# Shaping a nanobody against an mRNA interferase

Our target is an mRNA interferase from Acrocarpospora, or possibly one domain of it.

Target sequence: MKVQQGEIWFTNLGDPIGTEQGSERPTVIISSDDFNRISRDLVIVVPLTTRDRGWESHIPVSLDQTRLRKPSWAMVQQVRSVSIERFRFPMGRVSNEMVDQIVSMLGRLL

Starting nanobody: QVQLVESGGGLVQPGGSLRLSCVASGFIHILHLLNWFRQAPGKEREFVAGVLKFLNNEYYADSVKGRFTVSRDDAKNTVYLQMNSLKPEDTGVYYCKRQHVLKSPSLWGQGTQVTVSS

Structure prediction before any mutation:
């Protein structure tokens, strides 16, 4: 399976915590396509939430070209690597501009 | 201008070991993946190993897993490749590459020759 930067996937984030079904949510792939090829299995993702907590690190996501049904925010501070085997189904993609916003915010937090 | 300089290559017998170093003349960011690639004559450059501080992850090509170890020392702007149990198939020019994992482009070193005599 090949995946690309900007794709949204419904993802099982339950490990390593081990709690079950409550850990599934959409994530946005932010790692570059070159990185994804090198890693083969691991990608860097940012999870989405439907709860607006007003945090600067939560970036609103446009619903255009997505299968998201509710307003959503990218929780940039919760960035992590995951195996692509955790992906359940695709949910469209975000724009390149949105990826750039997420990447820029991550650079500011680090 | 940032430059990457590899060293530590040479001639070694099969089963031997070498340690490669790559020194960067400039800043190495937590989101930089520091890679080693190699190129045998007449072949494309291939990924060997990489290390990313941000996620504390190491990445290896299948052909080198268990034999090679990558590491970095950001205080010295240096990435290392410890190569053990070398085989003739490991012969090639080894290049250091600095790559931002979320962006392009990347930066390449000049390379260092590794020859494993059969």
């Amino acid at each position: 399976m090949k995946v690309q930067q900007g794709e949204i996937w419904f993802t099982n984030l339950g490990d390593p915590i081990g709690t079950e079904q409550g850990s599934e949510r959409p994530t946005v792939i932010i790692s570059s396509d070159d990185f994804n090829r090198i890693s083969r299995d691991l990608v860097i993702v940012v999870p989405l939430t439907t709860r607006d907590r007003g945090w600067e690190s939560h970036i609103p996501v446009s619903l255009d070209q997505t299968r998201l049904r509710k307003p959503s925010w990218a929780m940039v501070q919760q960035v992590r690597s995951v195996s692509i085997e955790r992906f359940r189904f695709p949910m469209g993609r975000v724009s390149n501009e949105m990826v750039d916003q997420i990447v820029s915010m991550l650079g500011r937090l680090l | 201008q940032v430059q990457l300089v590899e060293s530590g290559g040479g001639l070694v017998q099969p089963g031997g070991s070498l340690r490669l170093s790559c020194v960067a003349s400039g800043f190495i960011h937590i989101l930089h993946l520091l890679n080693w690639f190699r190129q045998a004559p007449g072949k494309e450059r291939e990924f060997v190993a990489g290390v990313l501080k941000f996620l504390n992850n190491e990445y290896y090509a299948d052909s080198v897993k268990g034999r090679f170890t990558v590491s970095r020392d950001d205080a010295k702007n240096t990435v290392y490749l410890q190569m053990n149990s070398l085989k003739p198939e490991d012969t090639g020019v080894y290049y250091c590459k600095r790559q931002h994992v979320l962006k392009s482009p990347s930066l390449w070193g000049q390379g260092t020759q590794v020859t494993v005599s059969s």

The target site combines greasy side chains, including F35, I38, I44 and L110, with polar ones such as Q5, S32 and R40. Numbering runs sequentially along each chain, without an antibody scheme. All structures and effects here come from computation, not experiment. Each variant is built on the best design so far and compared with it.

## I30N, L33S and Y59R

We first examine I30N, L33S and Y59R together, and the prediction is a large loss of binding. Originally, binder I30 rests against target L110, L33 against F35 and I38, and Y59 against F35 and S39. The variant cannot be placed reliably, perhaps because polar groups now face greasy surfaces.

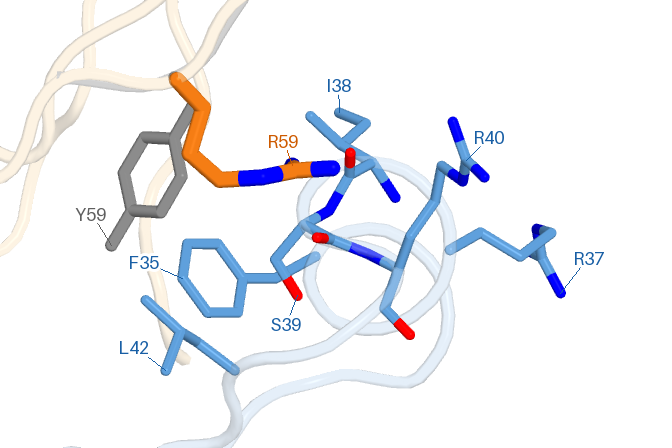
Y59R laid onto the earlier pose near target F35, I38 and S39, with the old side chain gray, the new one orange and target residues blue. In every panel, a dashed line is a polar contact in that particular model; the text goes by what most predictions agree on, which may be fewer bonds.

## L31F, L102F and S104T

We annotate L31F, L102F and S104T as affinity-enhancing in the model. In CDR1, F31 extends its reach from target L110 to L106 and G107. In CDR3, F102 keeps the backbone hydrogen bond to target Q5 and contact with I30 and V103, adding S31, I44 and L106. T104 still only grazes target D34. The larger rings plausibly fill hydrophobic space better, and all three swaps carry forward.

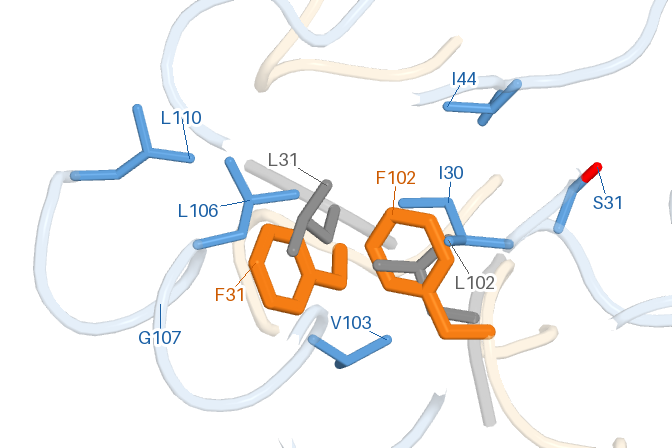
L102F and L31F beside target I30, I44, V103, L106 and L110.

## L55F, Y59I and T104R

Variant L55F, Y59I, T104R is predicted to be a badly compromised binder. Beforehand, CDR2's L55 meets target I44 and S81, Y59 meets L42, and T104 brushes D34. No dependable pose emerges, so we cannot single out a cause.

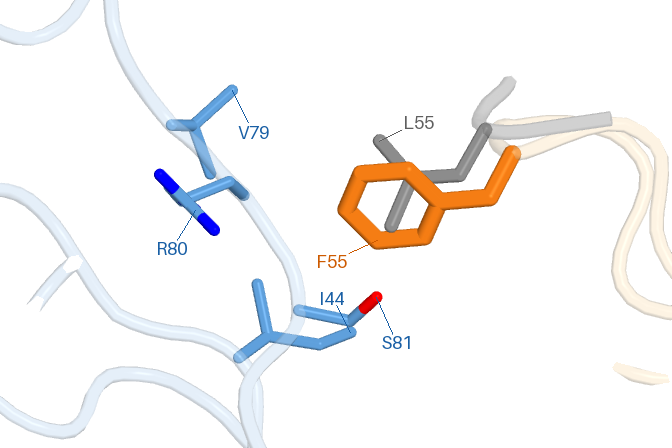
L55F near target I44, V79, R80 and S81.

## F31P, Y59V and T104I

The F31P, Y59V, T104I variant shows sharply reduced predicted binding. It gives up the rings touching target L106, G107, L110 and L42, and alters a marginal contact with D34. Its placement is uncertain, though proline might also distort CDR1.

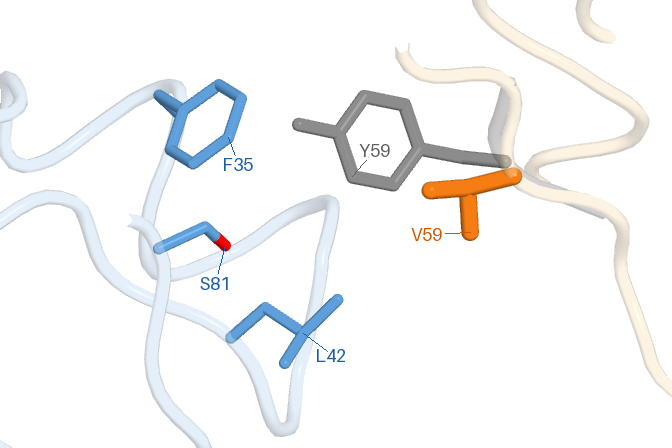
Y59V laid onto the earlier pose near target F35, L42 and S81.

## L33F, L55I and F102Y

The computed consequence of L33F, L55I and F102Y is greatly weakened binding. Again, no trustworthy pose appears. Extra bulk at binder 33 could crowd target F35, isoleucine could fit differently against I44, and tyrosine's hydroxyl may sit poorly in F102's mostly greasy pocket.

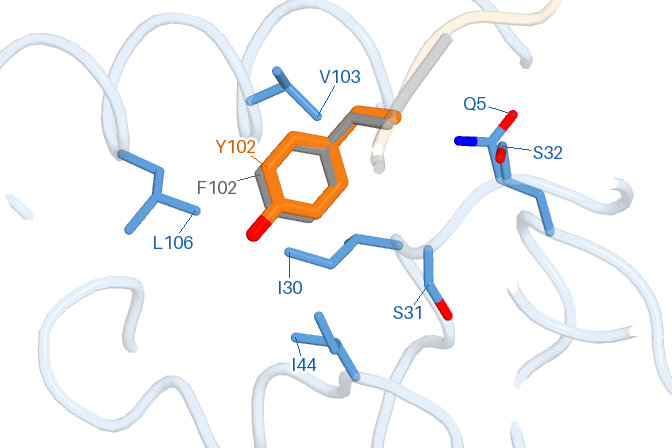
F102Y among target I30, S31, I44, V103 and L106.

## L55D and K103R

For L55D with K103R, the modelled result is a large gain over the best design so far. D55 leaves target I44 and only skims L42 and S81, while R103 lightly touches S32 and now V103. Elsewhere, binder L33 regains target I38, L52 regains F35, and D62 recovers a salt bridge to R40, although F31 loses L106 and G107. The swaps may let neighbors seat better, since their own contacts explain little. We keep both.

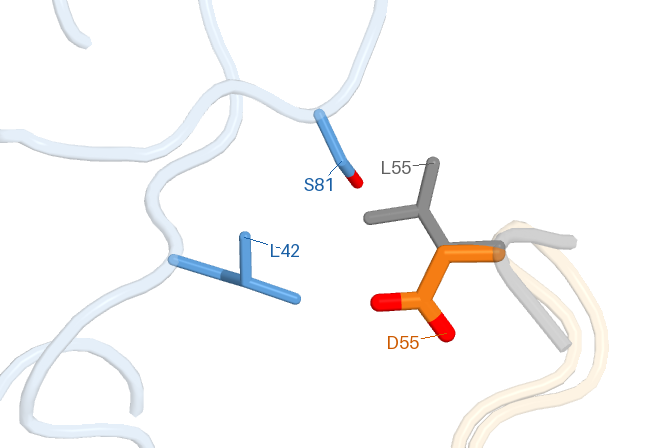
L55D near target L42 and S81, with the old binder laid onto the new pose.

## F31L and F102I

Our predicted annotation for F31L with F102I is strongly affinity-reducing. The rings facing target L110 and the pocket around I30, V103 and L106 both shrink, and the model finds no reliable arrangement. That fits a preference for aromatic bulk, without separating the positions.

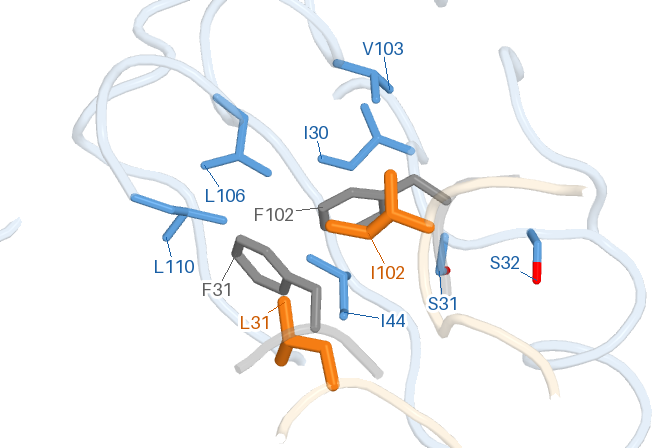
F102I and F31L near target I30, I44, V103, L106 and L110.

## F54Y and Y59F

Variant F54Y, Y59F behaves as a much poorer binder in the model. CDR2's F54 lies against target I44, V79 and R80, whereas Y54 holds no lasting contact. F59 keeps target F35 and S39 and adds I38 and L42. I suspect the hydroxyl at 54, which is costly to bury unpaired, though its removal at 59 may matter too.

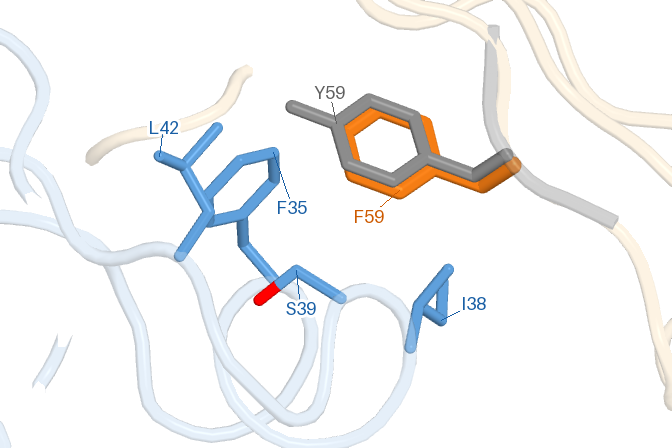
Y59F beside target F35, I38, S39 and L42.

## T104P, P105Y and S106G

The T104P, P105Y, S106G variant shows improved predicted binding. P104 just brushes target S32 as well as D34, and binder positions 105 and 106 still make no lasting contact. Binder Y59 picks up target I38. Moving the proline may favor a useful CDR3 shape, but the contacts don't establish that. These swaps carry forward.

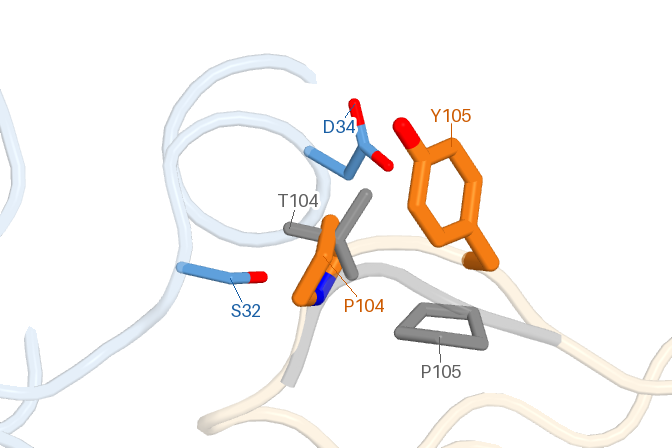
T104P and P105Y with target S32 and D34.

## F31L and L52I

The expected consequence of F31L with L52I is much weaker binding. L31 lets go of target L110, while CDR2's I52 keeps F35 and adds I38. The pose shifts, and binder F54 loses target I44, V79 and R80. New contacts with target D34 and R37 apparently cannot compensate.

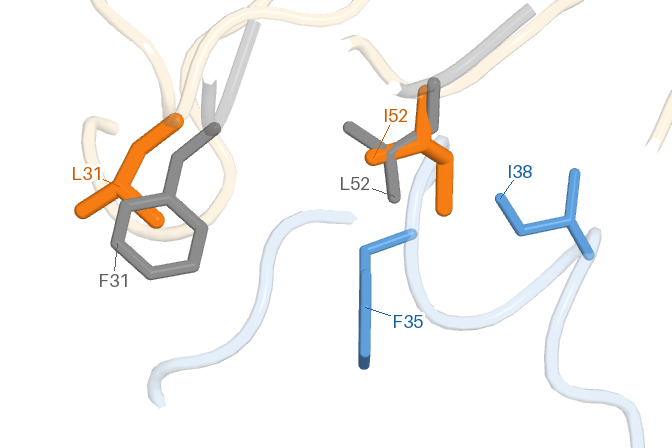
L52I and F31L with target F35 and I38, the old binder laid onto the new pose.

## H32Y, L52V and F54L

Examining H32Y, L52V and F54L, we get a large predicted loss. Binder 32 has no stable target contact either way, and V52 still touches F35. L54, however, drops target I44, V79 and R80, suggesting that leucine cannot stand in for the ring.

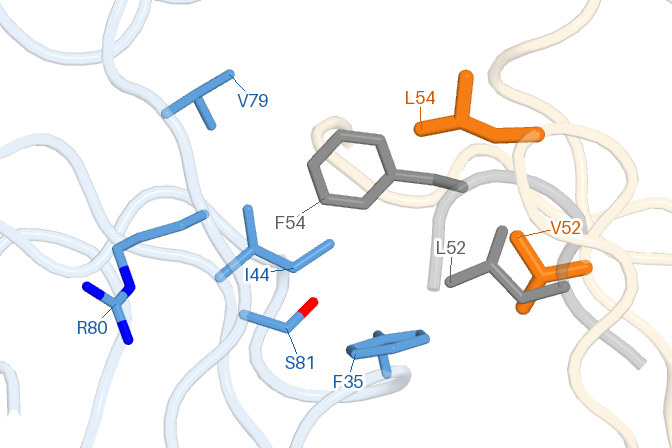
F54L and L52V near target F35, I44, V79 and R80.

## I30S, L33S and L52V

The model marks I30S, L33S and L52V as strongly affinity-reducing. Binder 30 remains marginal at target L110, and V52 keeps F35. S33 loses target I38 and only grazes F35, while binder V101 loses a hydrogen bond to S32 and F54 loses R80. The smaller side chains probably leave the greasy helix undercovered.

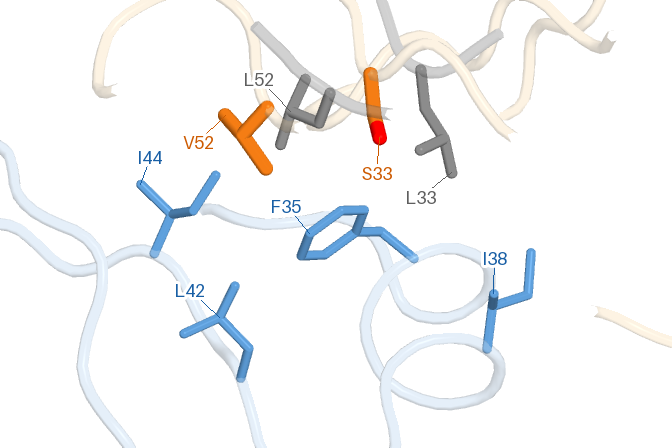
L52V and L33S beside target F35, I38, L42 and I44.

## L33S, L52V and N57V

Variant L33S, L52V, N57V is computed to be a severely compromised binder. In CDR2, V57 turns a faint touch on target L42 into firm contact with L42 and S81. Yet S33 again loses I38, and although V52 keeps F35, the same S32 bond and R80 contact disappear. The new packing seems insufficient to offset that.

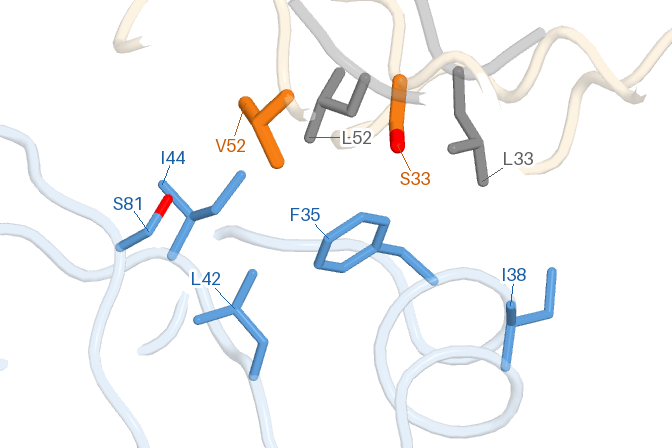
L52V and L33S near target F35, I38, L42, I44 and S81.

## L34M and F54L

The L34M, F54L variant shows greatly reduced binding in the model. Binder 34 has no persistent target contact before or after. L54 abandons target V79 and R80 and merely skims I44 and L110. This again points to the ring, although methionine could have an internal effect.

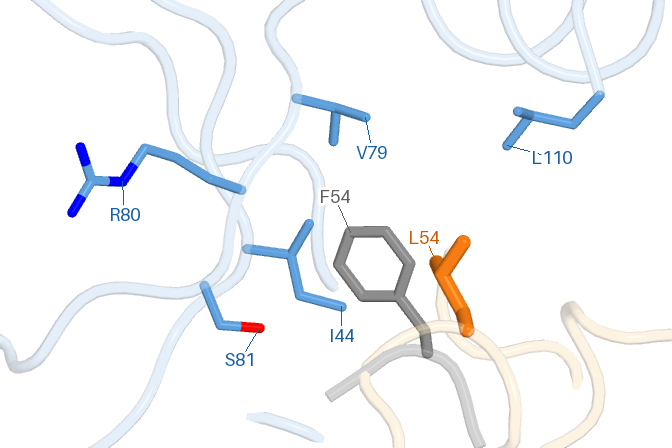
F54L near target I44, V79, R80 and L110.

## L33S, L52V and K53I

The predicted consequence of L33S, L52V and K53I is weakened binding. Binder 53 stays off the target. S33 and V52 both meet target F35, but S33 loses I38, and binder V101 again loses a bond to S32. The drop is milder than in the other variants with L33S and L52V, perhaps because F54 keeps target R80.

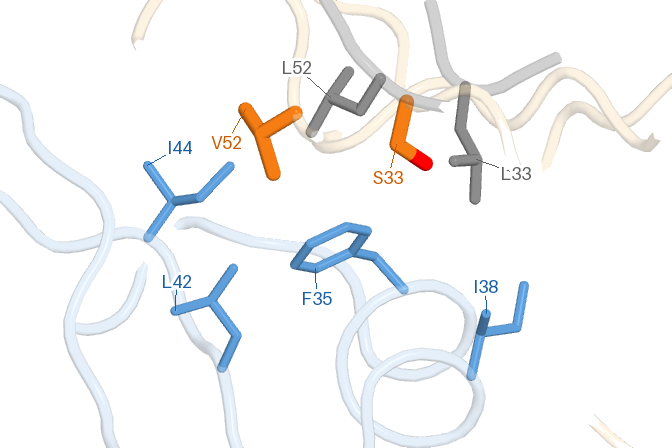
L52V and L33S against target F35, I38, L42 and I44.

## L52R, Y59F and P104R

With L52R, Y59F and P104R, the computed result is a large loss. R104 hydrogen-bonds to target Q5, touches N96 and forms a salt bridge with D100. But R52 brings charge beside target F35, F59 retains only a glancing touch on S39, and binder F54 loses its whole patch. The polar gains seem a poor trade.

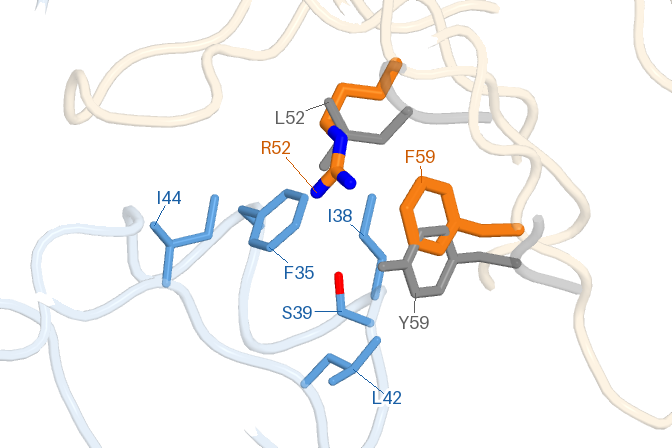
Y59F and L52R near target F35, I38, S39 and L42.

## F54W, Y59K and P104N

We annotate F54W, Y59K and P104N as strongly affinity-reducing in the model. N104 gains hydrogen bonds to target Q5 and D33. W54, possibly too large, makes no lasting contact, K59 keeps only target I38, and binder L33 loses F35 and I38. Again, new hydrogen bonds appear unable to replace hydrophobic packing.

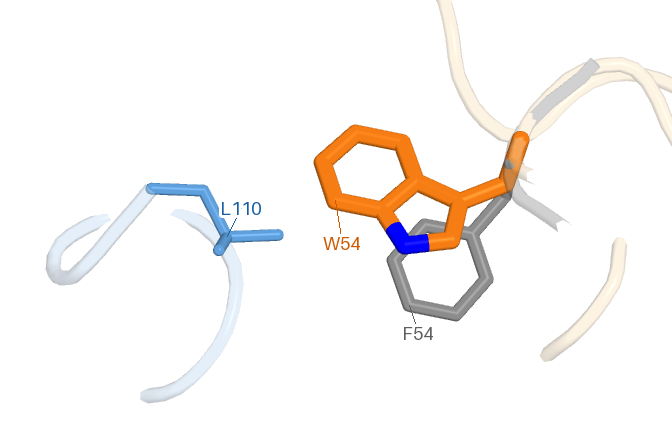
F54W near target L110, with the old binder laid onto the new pose.

## What this target wants

The best design overall carries L31F, L55D, L102F, K103R, S104P, P105Y and S106G. It has a confidently modelled interface and is predicted to bind far better than the start.

Final sequence: QVQLVESGGGLVQPGGSLRLSCVASGFIHIFHLLNWFRQAPGKEREFVAGVLKFDNNEYYADSVKGRFTVSRDDAKNTVYLQMNSLKPEDTGVYYCKRQHVFRPYGLWGQGTQVTVSS

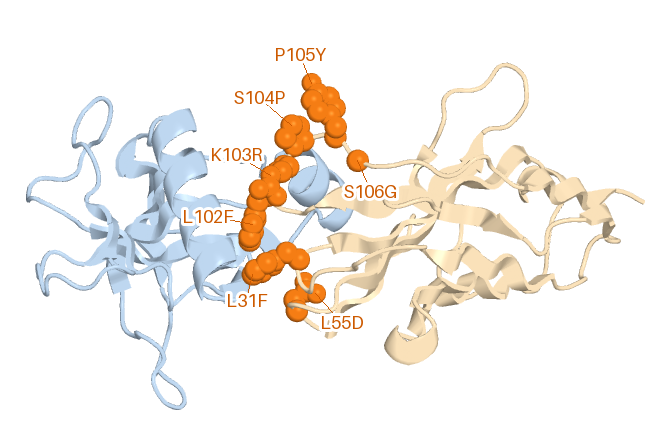
The final complex, with the target pale blue, the binder pale orange and side chains that differ from the start as orange spheres.

The predictions favor phenylalanine at binder 31, against target L110, at 54, against I44, V79 and R80, and at 102, in the pocket lined by I30, I44, V103 and L106. They favor covering target F35 and I38 with binder L33, F47, L52 and Y59. Binder V101 and F102 add backbone hydrogen bonds to target S32 and Q5, and D62 pairs with R40, despite the like charge of binder K65 nearby.

At the edge, the predictions favor D55 with R103, and the P104, Y105, G106 stretch. They argue against replacing F54 or Y59, shrinking binder 31, 33 or 52, and trading packing for peripheral polar bonds. Because the swaps all came in groups, these single-position preferences remain inferences.